Fitting a minibinder to a RelE/ParE family toxin

The site on this Pedobacter type II toxin-antitoxin toxin posed a problem of mixed chemistry. Aromatic and aliphatic side chains, spread over helix, strands and loops, lay among acidic and polar groups. An 82-residue helical binder had to cover the greasy parts without burying polar atoms that lacked partners.

Target sequence: MPLTIVWTETAKETYIYVLDYLDEFWGKKHVNNFIKKTDKVFKLVASNPQMFHNIYENDSVRKGLLHKNCAFLYRISEENIELLAFWDTRQEPFL

Starting binder: MAKYKILIIQVMVEGGDKEALDLFLGQIGKISPEQLERLAEIIVRVARRYDPSLINMSPSDLPPEVLKEIAKELLKELKKLQ

Predicted starting complex, target first:
């Protein structure tokens, strides 16, 4: 039985920030395709929570990829996949 | 605020500091904008100390030794917020 996808406030905020970046640089069609792709990845992770490696040994937090430049963090619990954050490494360099 | 949260998370993940990442994720709902700015300032301060040119780089492009030091300094600051 697939785990339930749960969005944290930080995950919502950072996902929107990625979408805004994609819209600014590549336009709305690219954003729509990204959303469709990420929905497929979420379904796969919900059905196969361990498809991406954990960040640290014996840890419930894992780093997944939506594509080679966009990563996200999620936490596995007994019933949930908790989305924690999203980022795209192509966003302007910045310290 | 998303920008600072992304920067901080990225540095902690790339720096490999589980304790810093766990503390930040656990506190993120209660961290004020001013506290987020202070955490971001630590990243800049440490990077500039190693090499001023690093402040123009993405976290994923920073040298591993710089990322480890940044994560260590962030952990120190996060423990003060507990």
């Amino acid at each position: 039985m697939p785990l339930t996808i749960v969005w944290t406030e930080t995950a919502k905020e950072t996902y929107i920030y990625v979408l805004d970046y994609l819209d600014e640089f590549w336009g709305k069609k690219h954003v729509n395709n990204f959303i469709k792709k990420t929905d497929k990845v979420f379904k796969l992770v919900a059905s196969n929570p361990q498809m991406f490696h954990n960040i640290y040994e014996n840890d419930s937090v894992r780093k997944g990829l939506l594509h080679k430049n966009c990563a996200f963090l999620y936490r596995i619990s007994e019933e949930n996949i908790e989305l924690l954050a999203f980022w795209d490494t192509r966003q302007e360099p910045f310290l | 605020m998303a920008k600072y949260k992304i920067l901080i998370i990225q540095v902690m993940v790339e720096g490999g500091d589980k304790e810093a990442l766990d503390l930040f994720l656990g506190q993120i709902g209660k961290i004020s904008p001013e506290q987020l700015e202070r955490l971001a300032e630590i990243i800049v301060r440490v990077a500039r100390r190693y090499d001023p040119s690093l402040i123009n780089m993405s976290p994923s492009d920073l040298p591993p030794e710089v990322l480890k030091e940044i994560a260590k300094e962030l952990l120190k600051e996060l423990k003060k917020l507990q």

All structures and binding effects here were computational predictions, not experimental measurements. Each variant was built on the reference, the best design up to that point. Residues belong to the binder unless labelled as the target's.

1. I9T/L21F changed I9 in helix 1, which grazed target W87 and its neighbours, and L21 in helix 2, which rested on target Y56 and L73. With both in the sequence, predicted affinity was higher, and this became the reference. T9 packed against target W87, while F21 added target I55 and V61 to leucine's contacts. The ring probably filled that hydrophobic patch better, though neither substitution was tested alone.

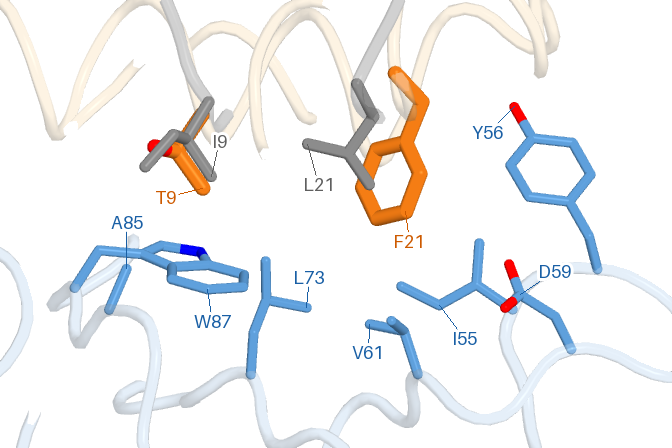
L21F and I9T near target I55, Y56, V61, L73 and W87, with old side chains gray, new ones orange and target residues blue. Here and below, any dashes link polar atoms that lie close in one sampled model; the discussion ignores those that don't recur across predictions.

2. T9K/Q10I/E14Y/N56Y replaced two residues lying against target W87, of which Q10 also hydrogen-bonded to target Q91. E14 and N56 were peripheral. Predicted binding declined steeply. No reliable binding arrangement emerged, so contacts could not explain why, though a long, charged lysine may have suited the nonpolar surroundings of position 9 poorly.

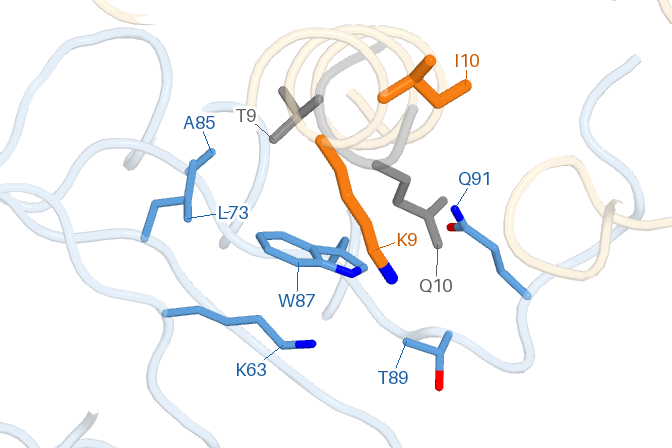
T9K and Q10I, laid onto the earlier design's pose, near target L73, W87 and Q91.

3. T9V/K18L/V44S altered T9 on target W87, V44 on target F94, and K18, which lay against target Y56 and formed a salt bridge with target D59. The computed result was a large setback. V9 added target L73, but L18 could not pair with the aspartate and S44 lost steady contact. The smaller, polar serine may have weakened the hold on the target's C-terminal tail.

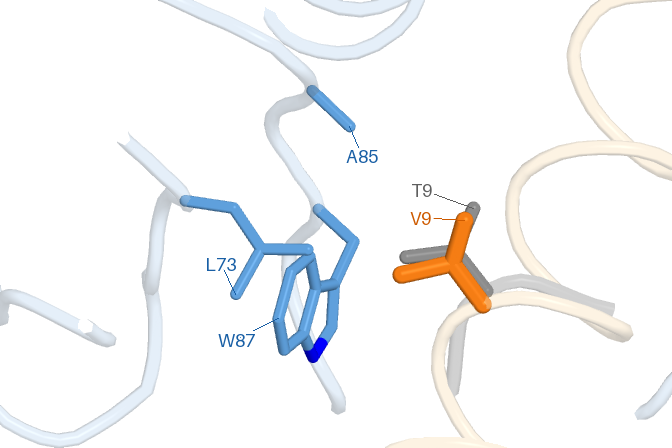
T9V beside target L73, A85 and W87.

4. I6R/M12Q/S60H changed I6, which spanned target T14, Y17 and W87, and two residues with only glancing contacts. Expected affinity was much lower. R6 kept target W87 and gained a salt bridge to target E92, but left the other two. The ion pair apparently did not repay the lost packing, although Q12 and H60 may also have contributed.

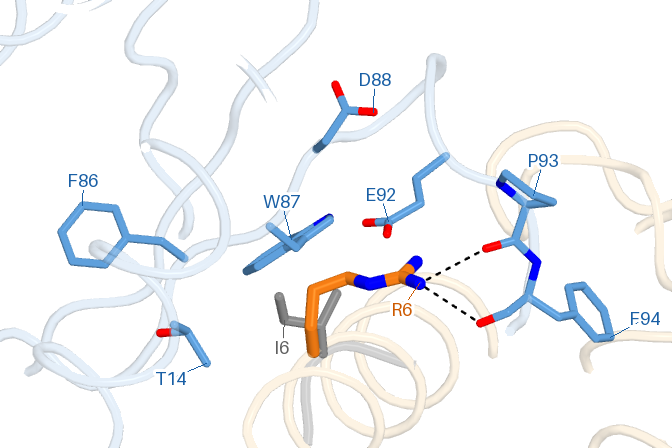
I6R among target T14, W87 and E92.

5. Y4W/D22G replaced Y4, which touched target L95, and D22, which sat near the like charge of target D59. Modelled binding declined. Neither new residue held a steady contact, and K18's salt bridge disappeared. Any relief from repulsion was perhaps outweighed by lost packing or by glycine loosening helix 2.

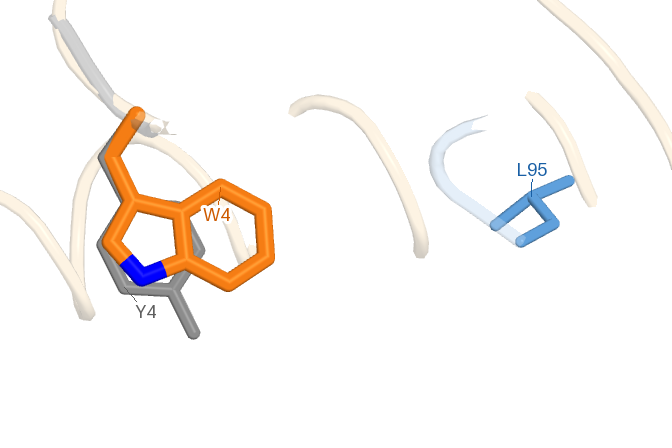
Y4W with target L95.

6. V13L/K18R enlarged V13, set against target I55, L73 and W87, and exchanged the lysine paired with target D59. The prediction was a setback. L13 reached no new partners, while R18 traded the salt bridge for a hydrogen bond to the backbone of target E57. Valine may already have filled the available space.

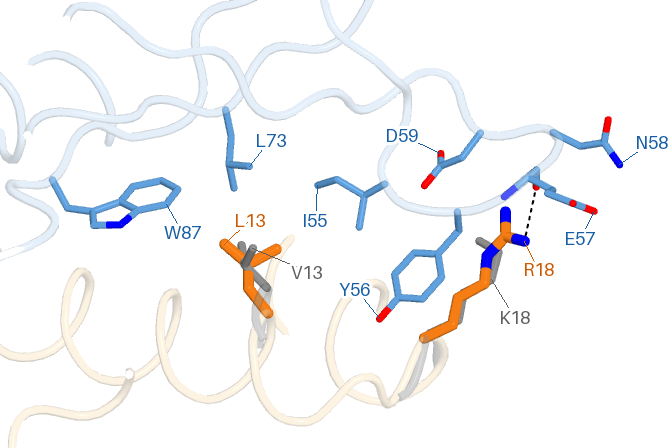
V13L and K18R near target I55, Y56, E57, D59, L73 and W87.

7. L25F/I43L/N56D changed L25 on target V61, I43 on target F94, and N56 at the edge of target P93. Predicted affinity was lower. F25 shifted to target L73, L84 and A85, and L43 and D56 both made contact, but V13 lost target I55 and W87. The bulkier ring may have displaced helix 1.

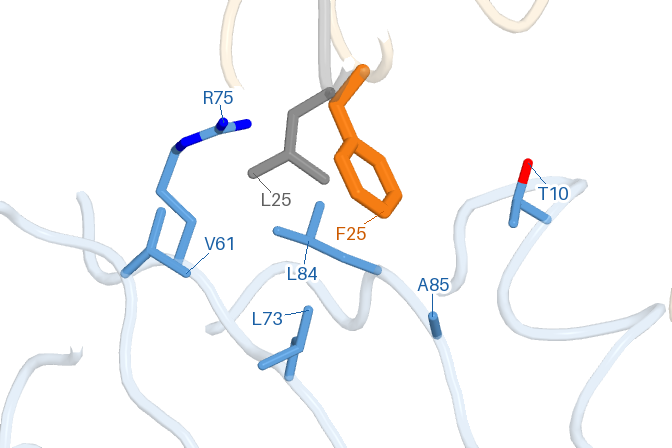
L25F among target V61, L73, L84 and A85.

8. L25M/A40P replaced the same leucine on target V61, along with A40, which brushed target L95. Computed binding declined sharply. M25 added target L73 and P40 met target L95, yet K5's hydrogen bond to target T10, V13's contact with target I55 and K18's salt bridge all vanished. Proline, lacking a backbone NH, may have distorted helix 3.

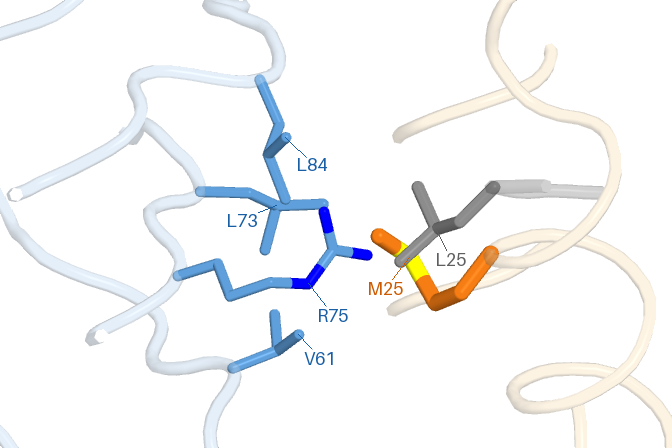
L25M beside target V61 and L73.

9. I43W/V44F put aromatics in place of two helix 3 residues that lay against target F94. The model gave a large setback. Neither ring kept steady contact, and L7, P59 and L62 lost target F94 too. The larger side chains probably crowded the space that had held it.

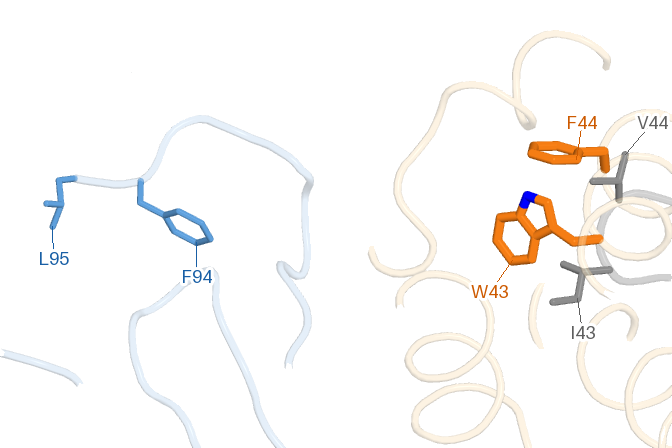
V44F and I43W with target F94 and L95.

10. K3R/G29D/I55V changed K3 on target Y17, G29 just within reach of target T10, and I55 on target F94. Expected affinity was higher, and all three were carried forward. R3 and V55 kept the same partners, while D29 hydrogen-bonded to both the side chain and backbone of target T10. Those bonds were a plausible, though unisolated, source of the gain.

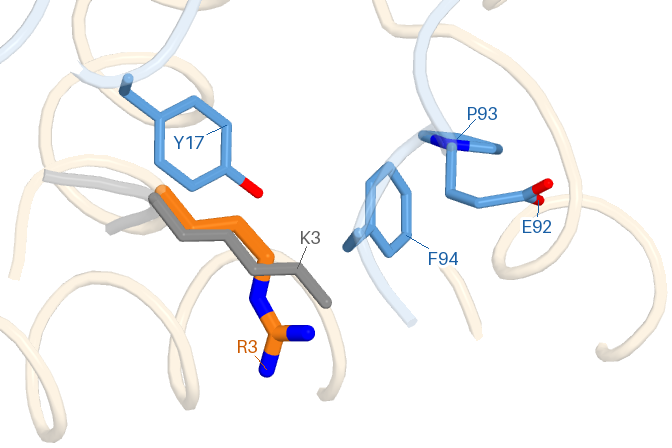
K3R near target Y17, E92, P93 and F94.

11. R3N/E14Y/K18F/A47G altered R3 on target Y17, the peripheral E14, K18 at target Y56 and D59, and A47 on target F94. Predicted binding fell steeply. The complex had no dependable geometry, leaving the cause unresolved. E14Y also appeared in variant 2, but likewise among several substitutions.

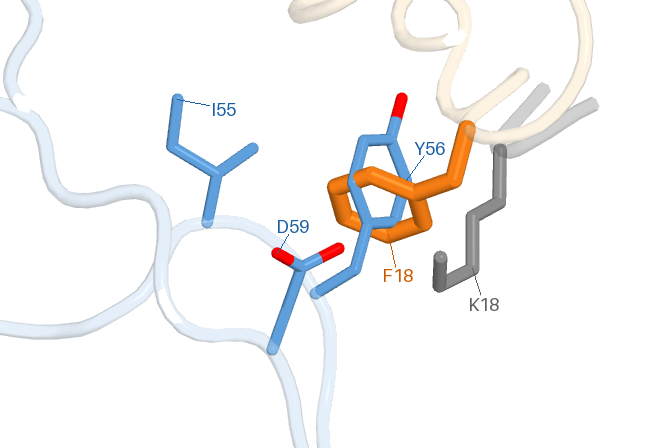
K18F, laid onto the earlier design's pose, near target I55, Y56 and D59.

12. L7Q/T9A/V55D replaced L7 and V55, both against target F94, and T9 against target W87. The computed outcome was a setback. Q7 stayed in contact, but D55 left the phenylalanine, A9 only skimmed the tryptophan, and K18's salt bridge was lost. Polar or shortened side chains probably covered these rings less well.

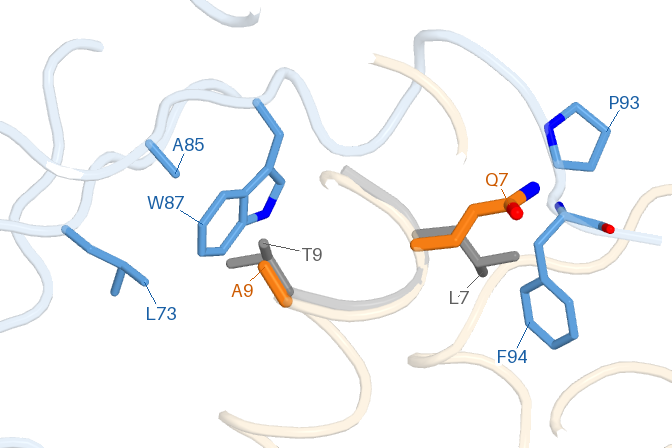
L7Q and T9A near target W87 and F94.

13. F21Y/I43L/L54V/L62M added a hydroxyl to the ring on target I55, Y56, V61 and L73, and exchanged three aliphatic residues around target F94. Modelled affinity was lower. All three replacements touched target F94, while Y21 hydrogen-bonded to target D59 and lost target L73. K18's salt bridge also went. The hydroxyl may have drawn the ring out of its hydrophobic seat.

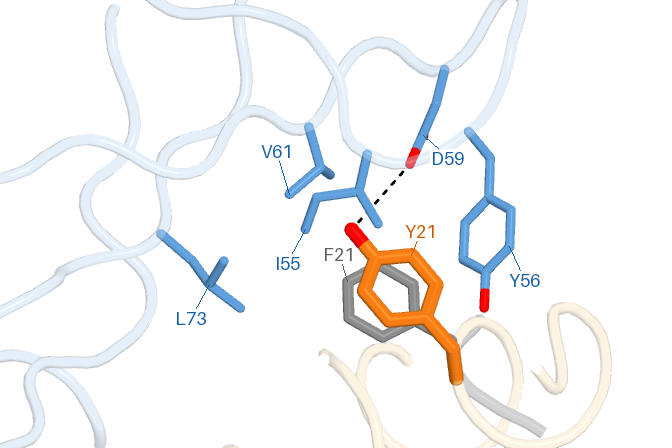
F21Y among target I55, Y56, D59, V61 and L73.

14. E14K/D17N/I28V/S58G changed E14 and S58, which skirted target K63 and T89, D17, whose backbone bonded to target Y56, and I28 on target T10. Predicted binding improved, making this the reference. N17 and V28 kept those contacts, K14 had no steady partner, and G58 grazed the target's tail. That tail rearranged: L7, I43 and A47 released target F94, R3 bonded to its backbone, and R3 and I6 met target P93. Glycine may have made room, and removing two carboxylates may have suited this acidic site.

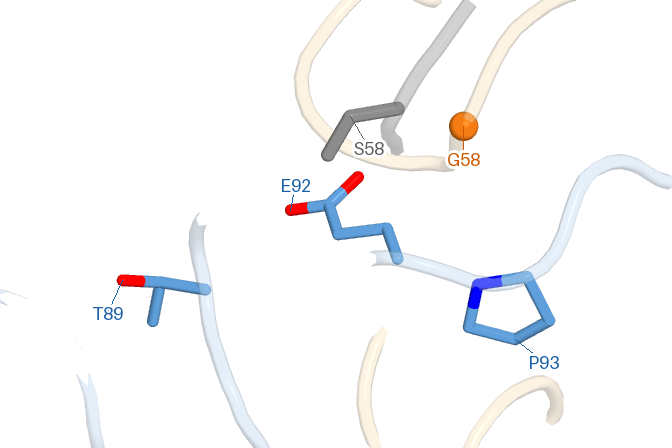
S58G near target T89, E92 and P93.

15. L7M/K18E replaced L7, now on target L95, and reversed the charge facing target D59. The prediction was a roughly neutral change, so the reference stayed. M7 lost steady contact, and E18 remained on target Y56 despite the nearby like charge. The salt bridge therefore seemed dispensable, making its loss a weak explanation for earlier declines.

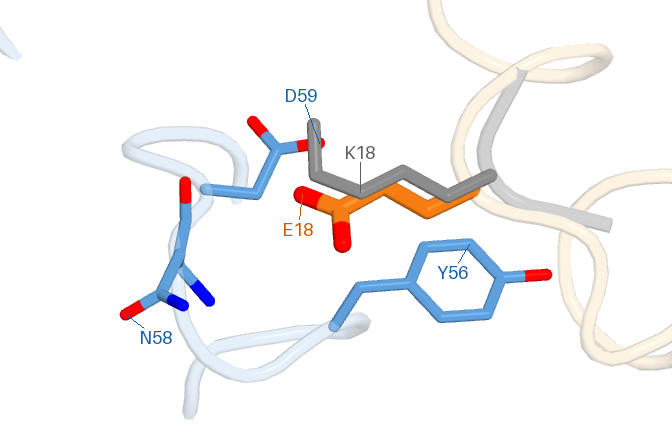
K18E beside target Y56 and D59.

16. F21L/D29G restored two starting residues, removing the ring on the target's hydrophobic patch and the aspartate bonded to target T10. Expected affinity was much lower. L21 retained only target I55, and G29 hardly reached the threonine. This supported the value of at least one of these helix 2 contacts, without separating them.

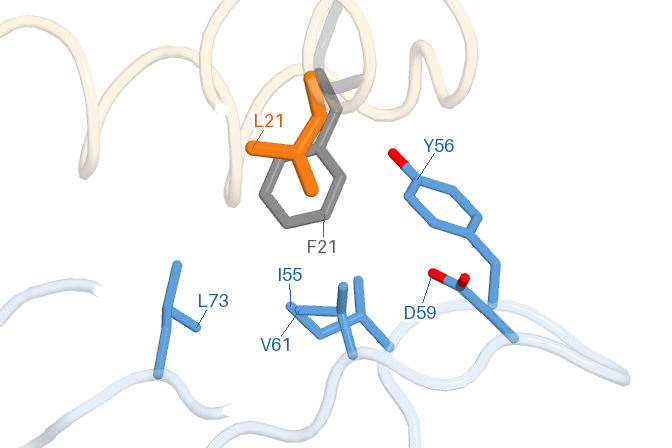
F21L among target I55, Y56, V61 and L73.

17. K18Y/L54I changed the lysine on target Y56 and D59, and a leucine at the fringe of target L95. Computed binding declined. Y18 touched both of lysine's partners and hydrogen-bonded to the aspartate, but I54 and I43 lost target L95, and Q10 lost a hydrogen bond to target E92. A disturbed hold on the tail may have been responsible.

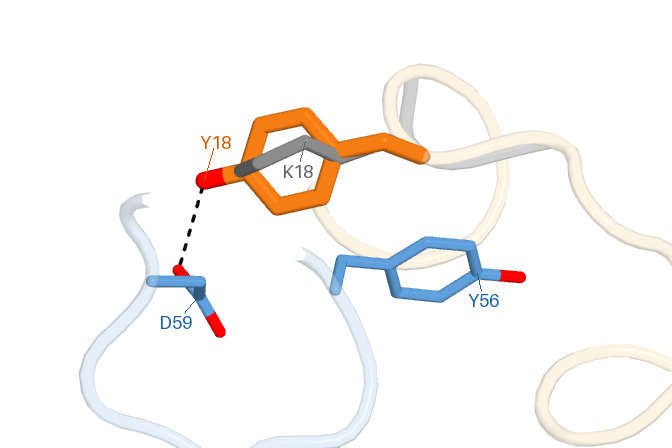
K18Y beside target Y56 and D59.

The best design overall was variant 14, carrying I9T/L21F, K3R/G29D/I55V and E14K/D17N/I28V/S58G. It was predicted to bind far better than the start, with a confidently modelled interface.

Final binder: MARYKILITQVMVKGGNKEAFDLFLGQVDKISPEQLERLAEIIVRVARRYDPSLVNMGPSDLPPEVLKEIAKELLKELKKLQ

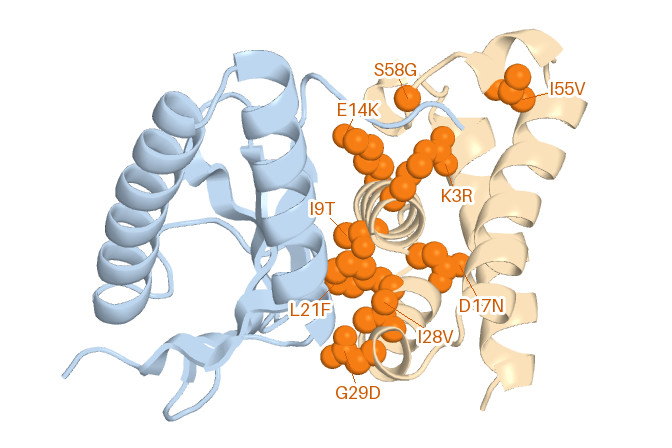
The final complex, with the target pale blue, the binder pale orange and side chains that differ from the start as orange spheres.

The predictions favored a hydrophobic core with polar contacts at its edges, though grouped substitutions left individual credit uncertain. On helix 2, that meant phenylalanine at 21 over target I55, Y56, V61 and L73, leucine at 25, and aspartate at 29 bonding to target T10. On helix 1, it meant isoleucine at 6 across target T14, Y17 and W87, threonine at 9 against target W87, and compact valine at 13 on target I55 and L73.

The target's tail was best accommodated by modest aliphatic residues at 43, 44 and 62 around target L95, with R3, Q10 and S60 supplying hydrogen bonds. Position 18 tolerated either lysine or glutamate. The changes to avoid, judging from variants with weaker predicted binding, were extra bulk at 13, 25, 43 or 44, charge at 6, 9 or 55, a hydroxyl on the ring at 21, and proline or glycine introduced into the helices.